Tuning a nanobody against a Sphingomonadaceae protein

The target was a PD-(D/E)XK endonuclease-like domain-containing protein from Sphingomonadaceae, and the sequence used may be just one domain of it.

Target sequence: MKHAPLRGAVFHAILRDCLEAQRPPKETEIQLIACKIWQDSFAAITHKNWHDLVPDGEEYEYTINAARMAFGLHTTNTAA

Starting nanobody: QVQLQESGGGLVQAGGSLRLSCAASGSTSSIVFTGWYRQAPGKEREFVAGIFRKGGTYYADSVKGRFTISRDNAKNTVYLQMNSLKPEDTAVYYCAVFIFGGSSSSSSPGGFYNYWGQGTQVTVSS

Predicted structure:
């Protein structure tokens, strides 16, 4: 049985708050969404939780950038 | 826009081998992860194997030691070598790519894109 994704509701709540306050998302809000993206996408595959990831590693970088892009923010450069 | 084409499925006897291919075309430079998934009749789709852009590979426990994922960047193609096949491996195999930071209009939760192939049937007879 598949439920509607709970991370969608949290994301939309953050978006609503940002729009009403005319502010960008806080770093803590970006981190929360990155955590949900990682846990839903790769945690079971990799056996790693969001907080286990090395912040300069590719897995963290792709996921935090996905969270930023979900809010329409500029991504950081990830030179190889 | 990314298009995926799986190939290499078929009928094989238990103990045999197959190699699946997932050829990607279009805007492939944004792909950060390519994965193989499978769905047997009456079951939910499950992860099989995947490879990150910088080469990290991951496998479902049920296929470790038997399946190997690899990538040929020149051909934009990801391969799944399946050895020692069992009847339990019978399924439709799907290739998927994950592109972080794509359009939020997709139905993918959390505002990222993924693209799926149409699937290739693998049937392992006992």
């Amino acid at each position: 049985m598949k439920h509607a994704p709970l991370r969608g509701a949290v994301f939309h709540a953050i978006l609503r708050d940002c729009l009403e306050a005319q502010r960008p998302p806080k770093e803590t809000e970006i981190q929360l969404i990155a955590c949900k993206i990682w846990q839903d996408s790769f945690a079971a595959i990799t056996h790693k939780n969001w907080h286990d990831l090395v912040p300069d590693g590719e897995e963290y970088e792709y996921t935090i950038n996905a969270a930023r892009m979900a809010f329409g923010l500029h991504t950081t450069n990830t030179a190889a | 826009q990314v298009q995926l084409q799986e190939s290499g499925g078929g009928l094989v006897q238990a103990g045999g081998s197959l190699r699946l291919s997932c050829a990607a075309s279009g805007s492939t430079s944004s792909i950060v992860f390519t994965g193989w998934y499978r769905q047997a009749p009456g079951k939910e789709r499950e992860f099989v194997a995947g490879i990150f852009r910088k080469g990290g590979t991951y496998y479902a426990d049920s296929v470790k030691g038997r399946f190997t994922i690899s990538r040929d960047n020149a051909k934009n193609t990801v391969y799944l070598q399946m050895n020692s096949l069992k009847p339990e491996d019978t399924a439709v195999y799907y290739c998927a790519v994950f592109i972080f930071g794509g359009s939020s209009s997709s139905s993918s939760p959390g505002g990222f894109y993924n693209y799926w192939g149409q699937g290739t049937q693998v049937t392992v007879s006992s």

The site was mostly helical, with nonpolar and aromatic side chains such as the target's W38, F42, I45 and Y62 lying near its charged K48, E58 and E59. Numbering is sequential along each chain and follows no antibody scheme. The structures and binding effects described here, however plausible, were computed and not measured. Each mutant was made from the running best and compared with it.

F112L: a worse binder, by prediction. The nanobody's F112, in CDR3, had rested against the target's S41, and with leucine there the complex could not be placed reliably. Leucine is hydrophobic but smaller and not flat, which suggested that the ring's size or shape mattered. The starting design remained the running best.

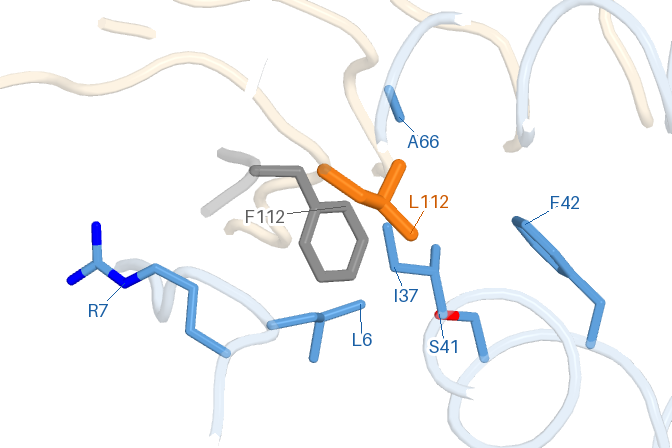
F112L near the target's S41 and F42, with the old side chain in gray, the new one in orange and target residues in blue. In every panel, a dashed line is a polar contact in that particular model; the discussion ignores those that don't recur across predictions.

The next change was K54R+G56T, both in CDR2, and the predicted verdict was stabilizing for binding. Arginine kept the lysine's packing and backbone hydrogen bond with the target's E58 and also reached its A80. G56 had only grazed E58, whereas threonine hydrogen-bonded to it through both backbone and side chain. Elsewhere, the nanobody's P109 settled against the target's F11. Extra bonds to the glutamate plausibly helped, though neither swap could be credited alone. Both were carried forward.

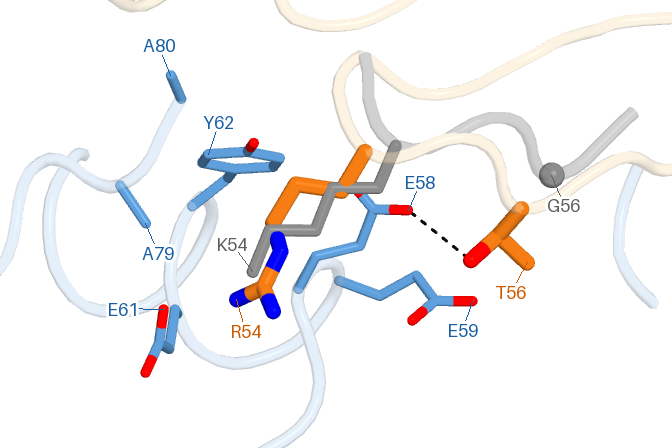
K54R+G56T with the target's E58, E61 and A80.

Against the target, the F52Q+Y115F form was predicted to perform far worse than the running best, and it was dropped. F52 in CDR2 had been nestled among the target's W38, F42, E58, E59 and Y62, while Y115 in CDR3 had no lasting contact. The mutant gave no dependable docking. Putting a polar amide among aromatic rings was the likelier cause, although the pair did not prove it.

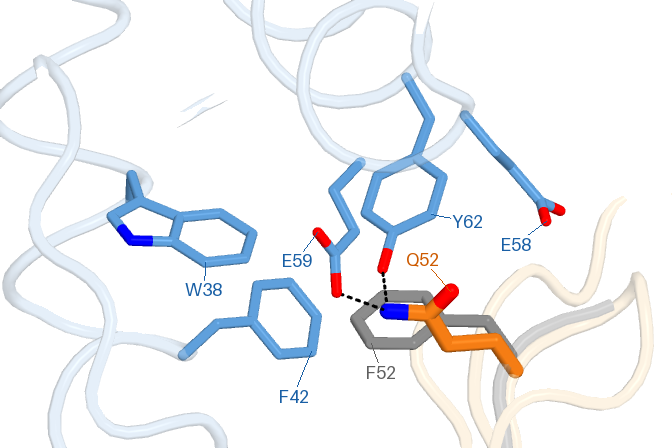
F52Q among the target's W38, F42, E58, E59 and Y62.

R54D+Y58K: a far worse binder in the model, and not kept. In CDR2, R54 had lain against the target's E58 and A80, and Y58 had packed against its T46 and K48 while hydrogen-bonding to K48 and E59. No clear binding arrangement survived. Each swap brought like charges together, aspartate near the target's E58 and lysine near its K48, so either could have been responsible.

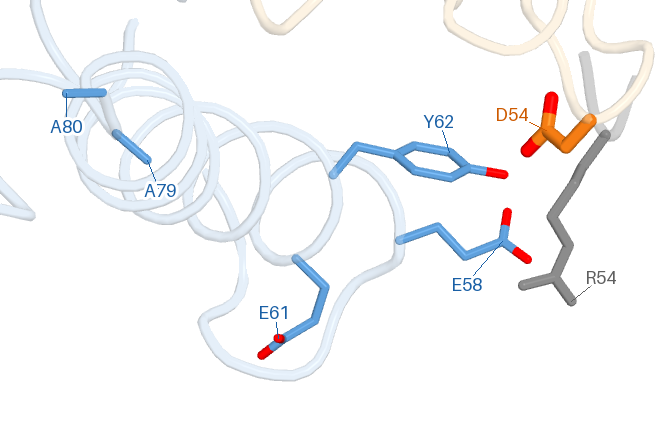
R54D beside the target's E58, E61 and A80.

For G110K, the computed verdict was strongly destabilizing for binding, and glycine stayed. This CDR3 residue had only brushed the target's A66 and A70, and the lysine mutant had no trustworthy placement. Such light contacts did not explain so large an effect. Glycine allows unusual backbone angles, which the loop may have needed in this design.

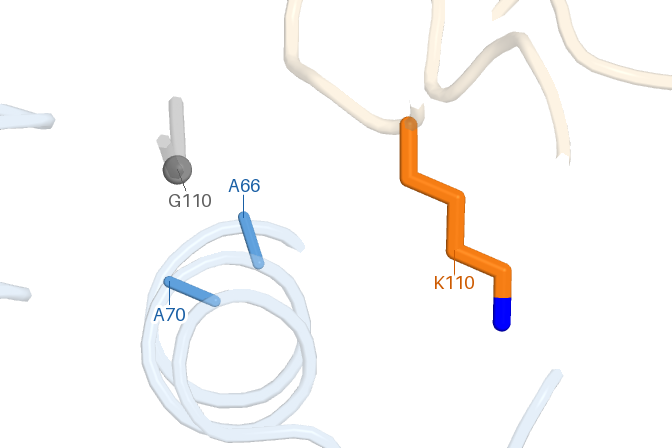
G110K laid onto the earlier design's pose, beside the target's A66 and A70.

The Y58L form was expected to perform far worse than the running best and was discarded. It could not be docked with confidence. Leucine might offer some packing against the target's T46 and K48, but it has no hydroxyl to hydrogen-bond with K48 and E59. This single swap suggested that the CDR2 tyrosine suited its half-polar surroundings by supplying both a ring and a polar tip.

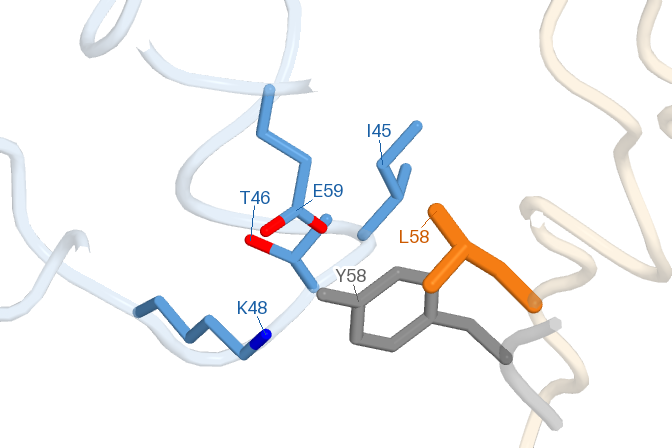
Y58L near the target's T46, K48 and E59.

G110R: a far worse binder, as computed, and also set aside. Where glycine had skimmed the target's A66 and A70, arginine left the binding position uncertain, just as lysine had. Two long, positive side chains had now fared alike, hinting that CDR3, as it then stood, accommodated them poorly.

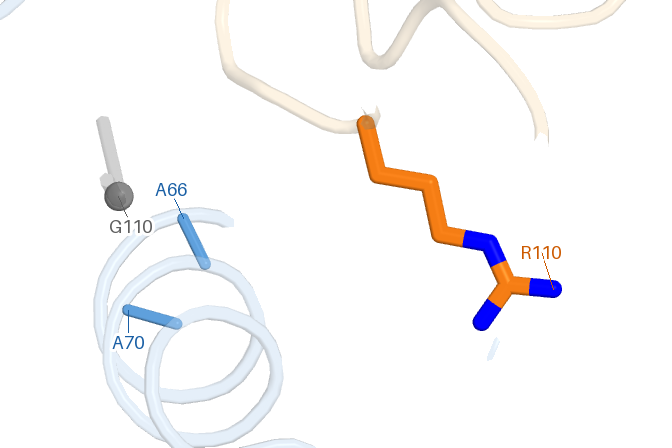
G110R laid onto the earlier design's pose, beside the target's A66 and A70.

With F52A, the predicted verdict was strongly destabilizing for binding, so phenylalanine stayed. Alanine removed the CDR2 ring that had filled the space by the target's W38, F42 and Y62, and no reliable complex emerged. Since this swap came alone and kept the position nonpolar, it pointed to a need for bulk, probably aromatic, which the earlier glutamine also lacked.

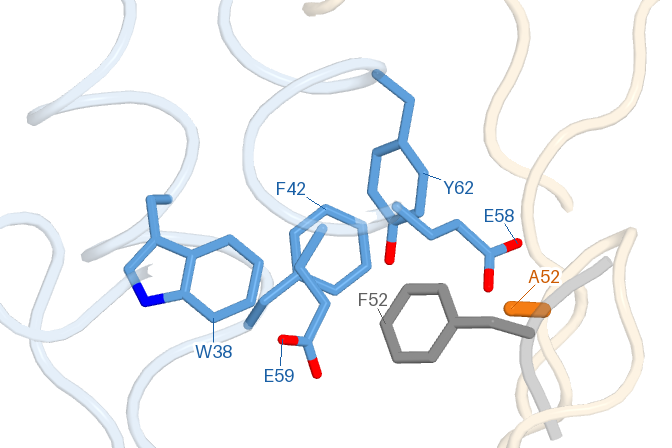
F52A among the target's W38, F42, E58, E59 and Y62.

Against the target, the T56Y form was modelled as performing far worse than the running best, which kept its threonine. That CDR2 residue had hydrogen-bonded to the target's E58, and the mutant had no well-defined placement. Tyrosine also carries a hydroxyl, but at the far end of a rigid ring. Because glycine and threonine had both allowed docking, the position seemed to call for something small.

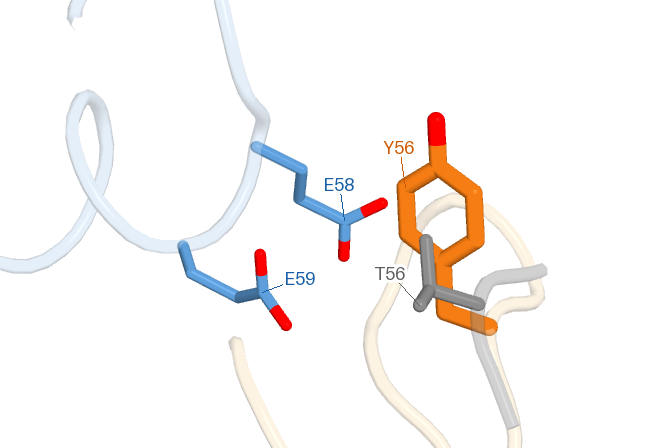
T56Y beside the target's E58 and E59.

G102H: a better binder, by prediction. G102 in CDR3 had made no persistent contact, and histidine just reached the target's M69. So faint a touch hardly accounted for the gain, although replacing glycine may also have steadied the loop. The swap joined K54R+G56T in the running best.

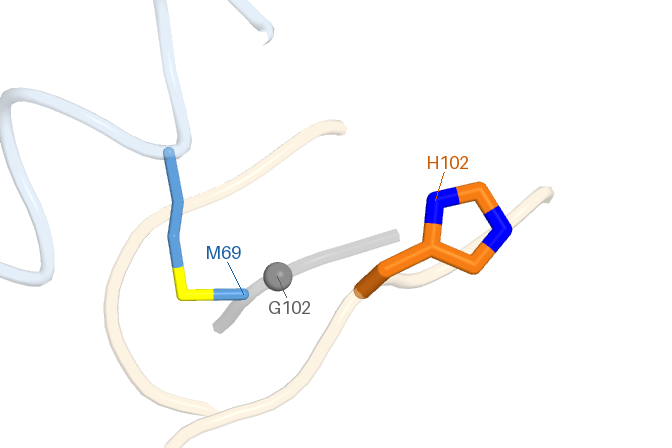
G102H near the target's M69.

The change V32F+F98Y drew a computed verdict of strongly destabilizing for binding and was not retained. In CDR1, V32 had packed against the target's Y62, and phenylalanine added F42. In CDR3, F98 had packed against the target's F42, and tyrosine added S41. However, the nanobody shifted, parting its F52 from the target's Y62 and losing the packing of its Y58 on K48. One or both larger side chains may have pushed CDR2 out of its seat.

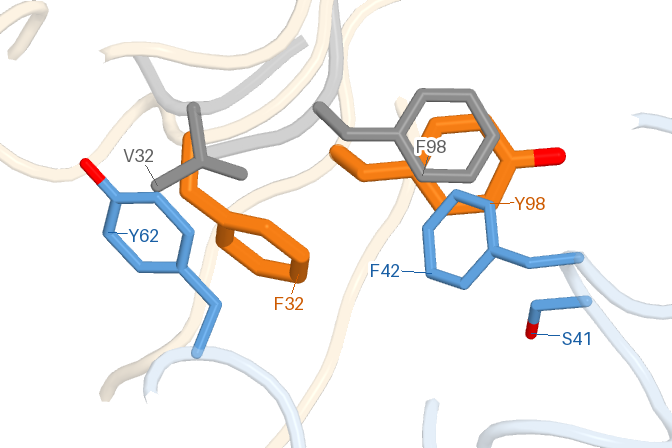
V32F+F98Y with the target's S41, F42 and Y62.

The S107K+F112H form was predicted to perform worse than the running best and was dropped. In CDR3, S107 had grazed the target's R7, while lysine found no steady partner. F112 by now lay against the target's I37, S41, F42, Y62, T63 and A66, but histidine only brushed S41. The nanobody moved, and its F52 lost Y62. A smaller, more polar ring probably filled this largely hydrophobic pocket poorly, in line with F112L, though the lysine may have contributed.

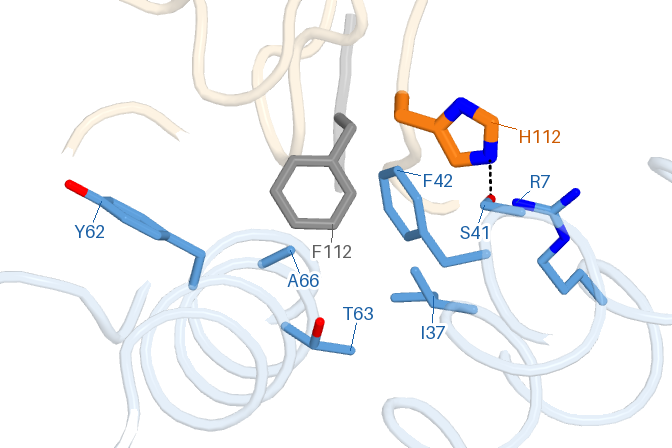
F112H with the target's I37, S41, F42, Y62, T63 and A66.

F33Y+S106H: a far worse binder in the model, and left behind. F33 in CDR1 had packed against the target's F42 and I45, and tyrosine kept only F42. Position 106 in CDR3 had no stable contact before or after. A hydroxyl may have been unwelcome on that nonpolar patch, but the small change in contacts did not fully explain the loss, and the swaps were not separated.

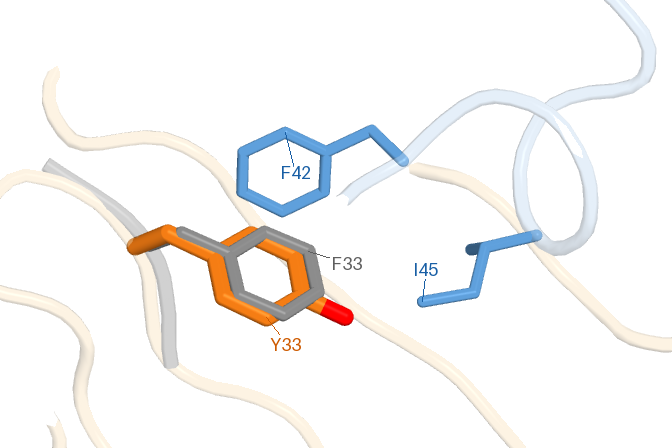
F33Y beside the target's F42 and I45.

For S103P, the predicted verdict was roughly neutral for binding, and the running best stood. Neither serine nor proline at this CDR3 position held a contact with the target. The nanobody's R53 lost a backbone hydrogen bond to the target's E58, at little apparent cost. This part of the loop seemed to tolerate a more rigid backbone.

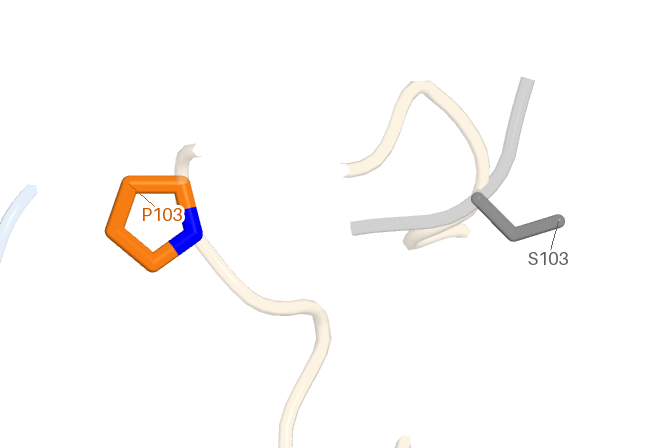
S103P with the old binder laid onto the new pose and no target residue close enough to be drawn.

Against the target, the G101V form was expected to perform far worse than the running best, so glycine was kept. Both residues at this CDR3 position only skimmed the target's M69. The nanobody shifted, bringing its Y113 onto the target's A4 and P5 and its W116 onto H3. Branched valine restricts the backbone and may have reshaped the loop, and the new contacts evidently did not compensate.

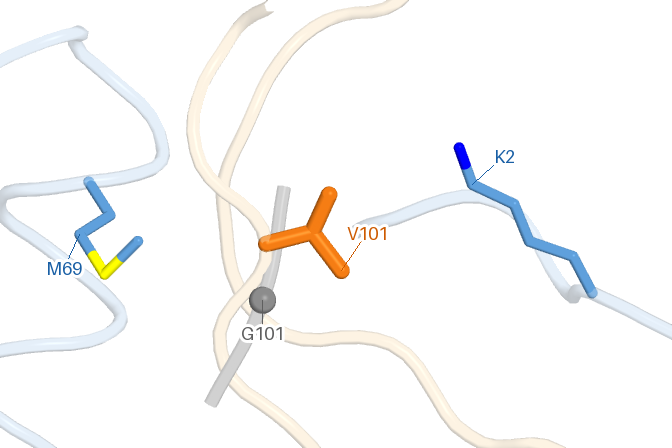
G101V with the target's K2 and M69.

F100Y: a better binder, as computed. F100 in CDR3 had packed against the target's Y62, N65 and A66. Tyrosine kept all of these, reached M69 and hydrogen-bonded to N65, while the nanobody's F98 gained packing on the target's S41. The gain probably came from preserving the ring while giving the added hydroxyl a polar partner. The swap was carried forward.

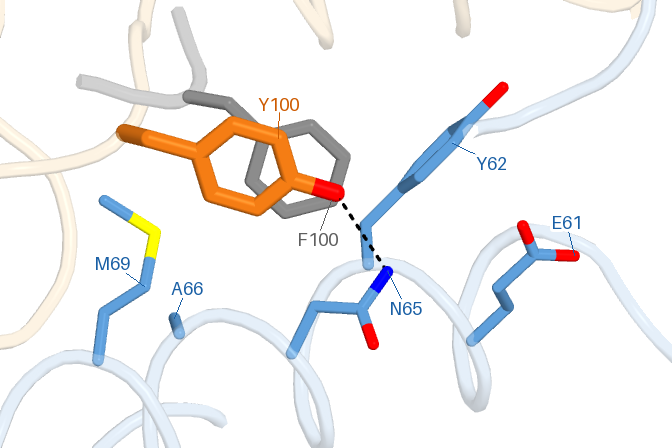
F100Y with the target's Y62, N65, A66 and M69.

G110K was then made in this new background, and the predicted verdict was about neutral for binding, so it was not adopted. Glycine had grazed the target's A70, and lysine made no lasting contact. The same swap had been very costly before CDR3 acquired H102 and Y100. The contacts did not explain the difference, but the need for glycine apparently depended on the rest of the loop.

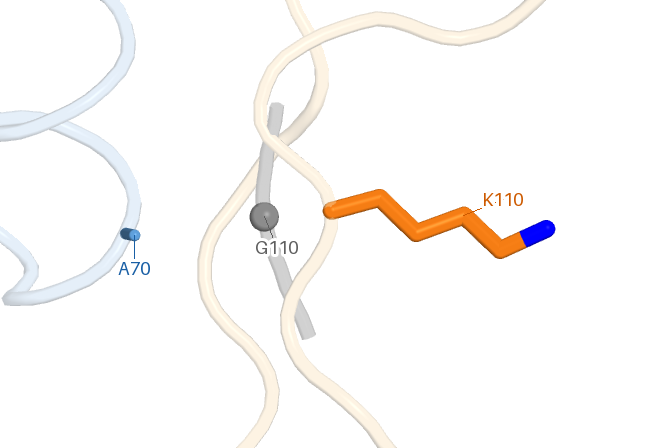
G110K near the target's A70.

The best design overall carried K54R+G56T+F100Y+G102H. It was predicted to bind far better than the starting nanobody, with moderate confidence in the modelled interface.

Final nanobody: QVQLQESGGGLVQAGGSLRLSCAASGSTSSIVFTGWYRQAPGKEREFVAGIFRRGTTYYADSVKGRFTISRDNAKNTVYLQMNSLKPEDTAVYYCAVFIYGHSSSSSSPGGFYNYWGQGTQVTVSS

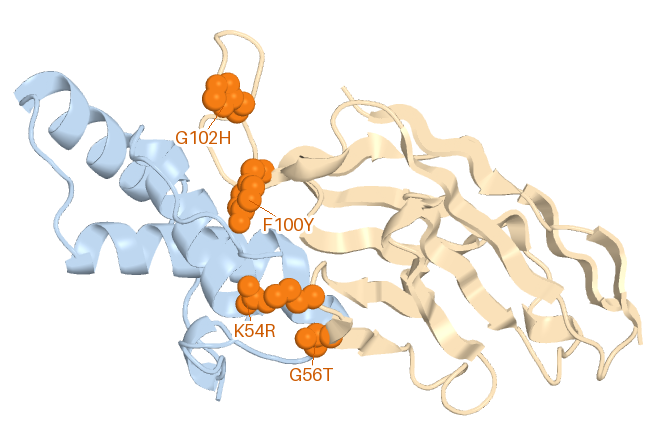
The whole final complex, with the target in pale blue, the binder in pale orange and side chains that differ from the start as orange spheres.

The predictions favored an aromatic core, with the binder's F52 against the target's W38, F42 and Y62, and its F112 against I37, S41, F42, Y62 and A66. The binder's V32, F33, F47 and F98 completed the nonpolar cover over the target's Y62, F42 and I45. Tyrosine was favored where its hydroxyl had a partner: binder Y58 by the target's K48 and E59, and binder Y100 by N65. Around the target's E58, the preferred CDR2 offered backbone hydrogen bonds, a small polar T56 and a positive R54, which formed a salt bridge with the target's E61 in the final model. In CDR3, histidine was favored at 102 and glycine at 101.

The predictions argued against smaller or more polar replacements for the binder's F52 and F112, against losing its Y58, and against bulk at 56 or valine at 101. Long positive side chains at 110 were at best neutral. Paired swaps also cast doubt on a negative charge at 54 and on enlarging 32, 33 or 98. Added contacts brought no predicted benefit when they came with a shift of the whole binder.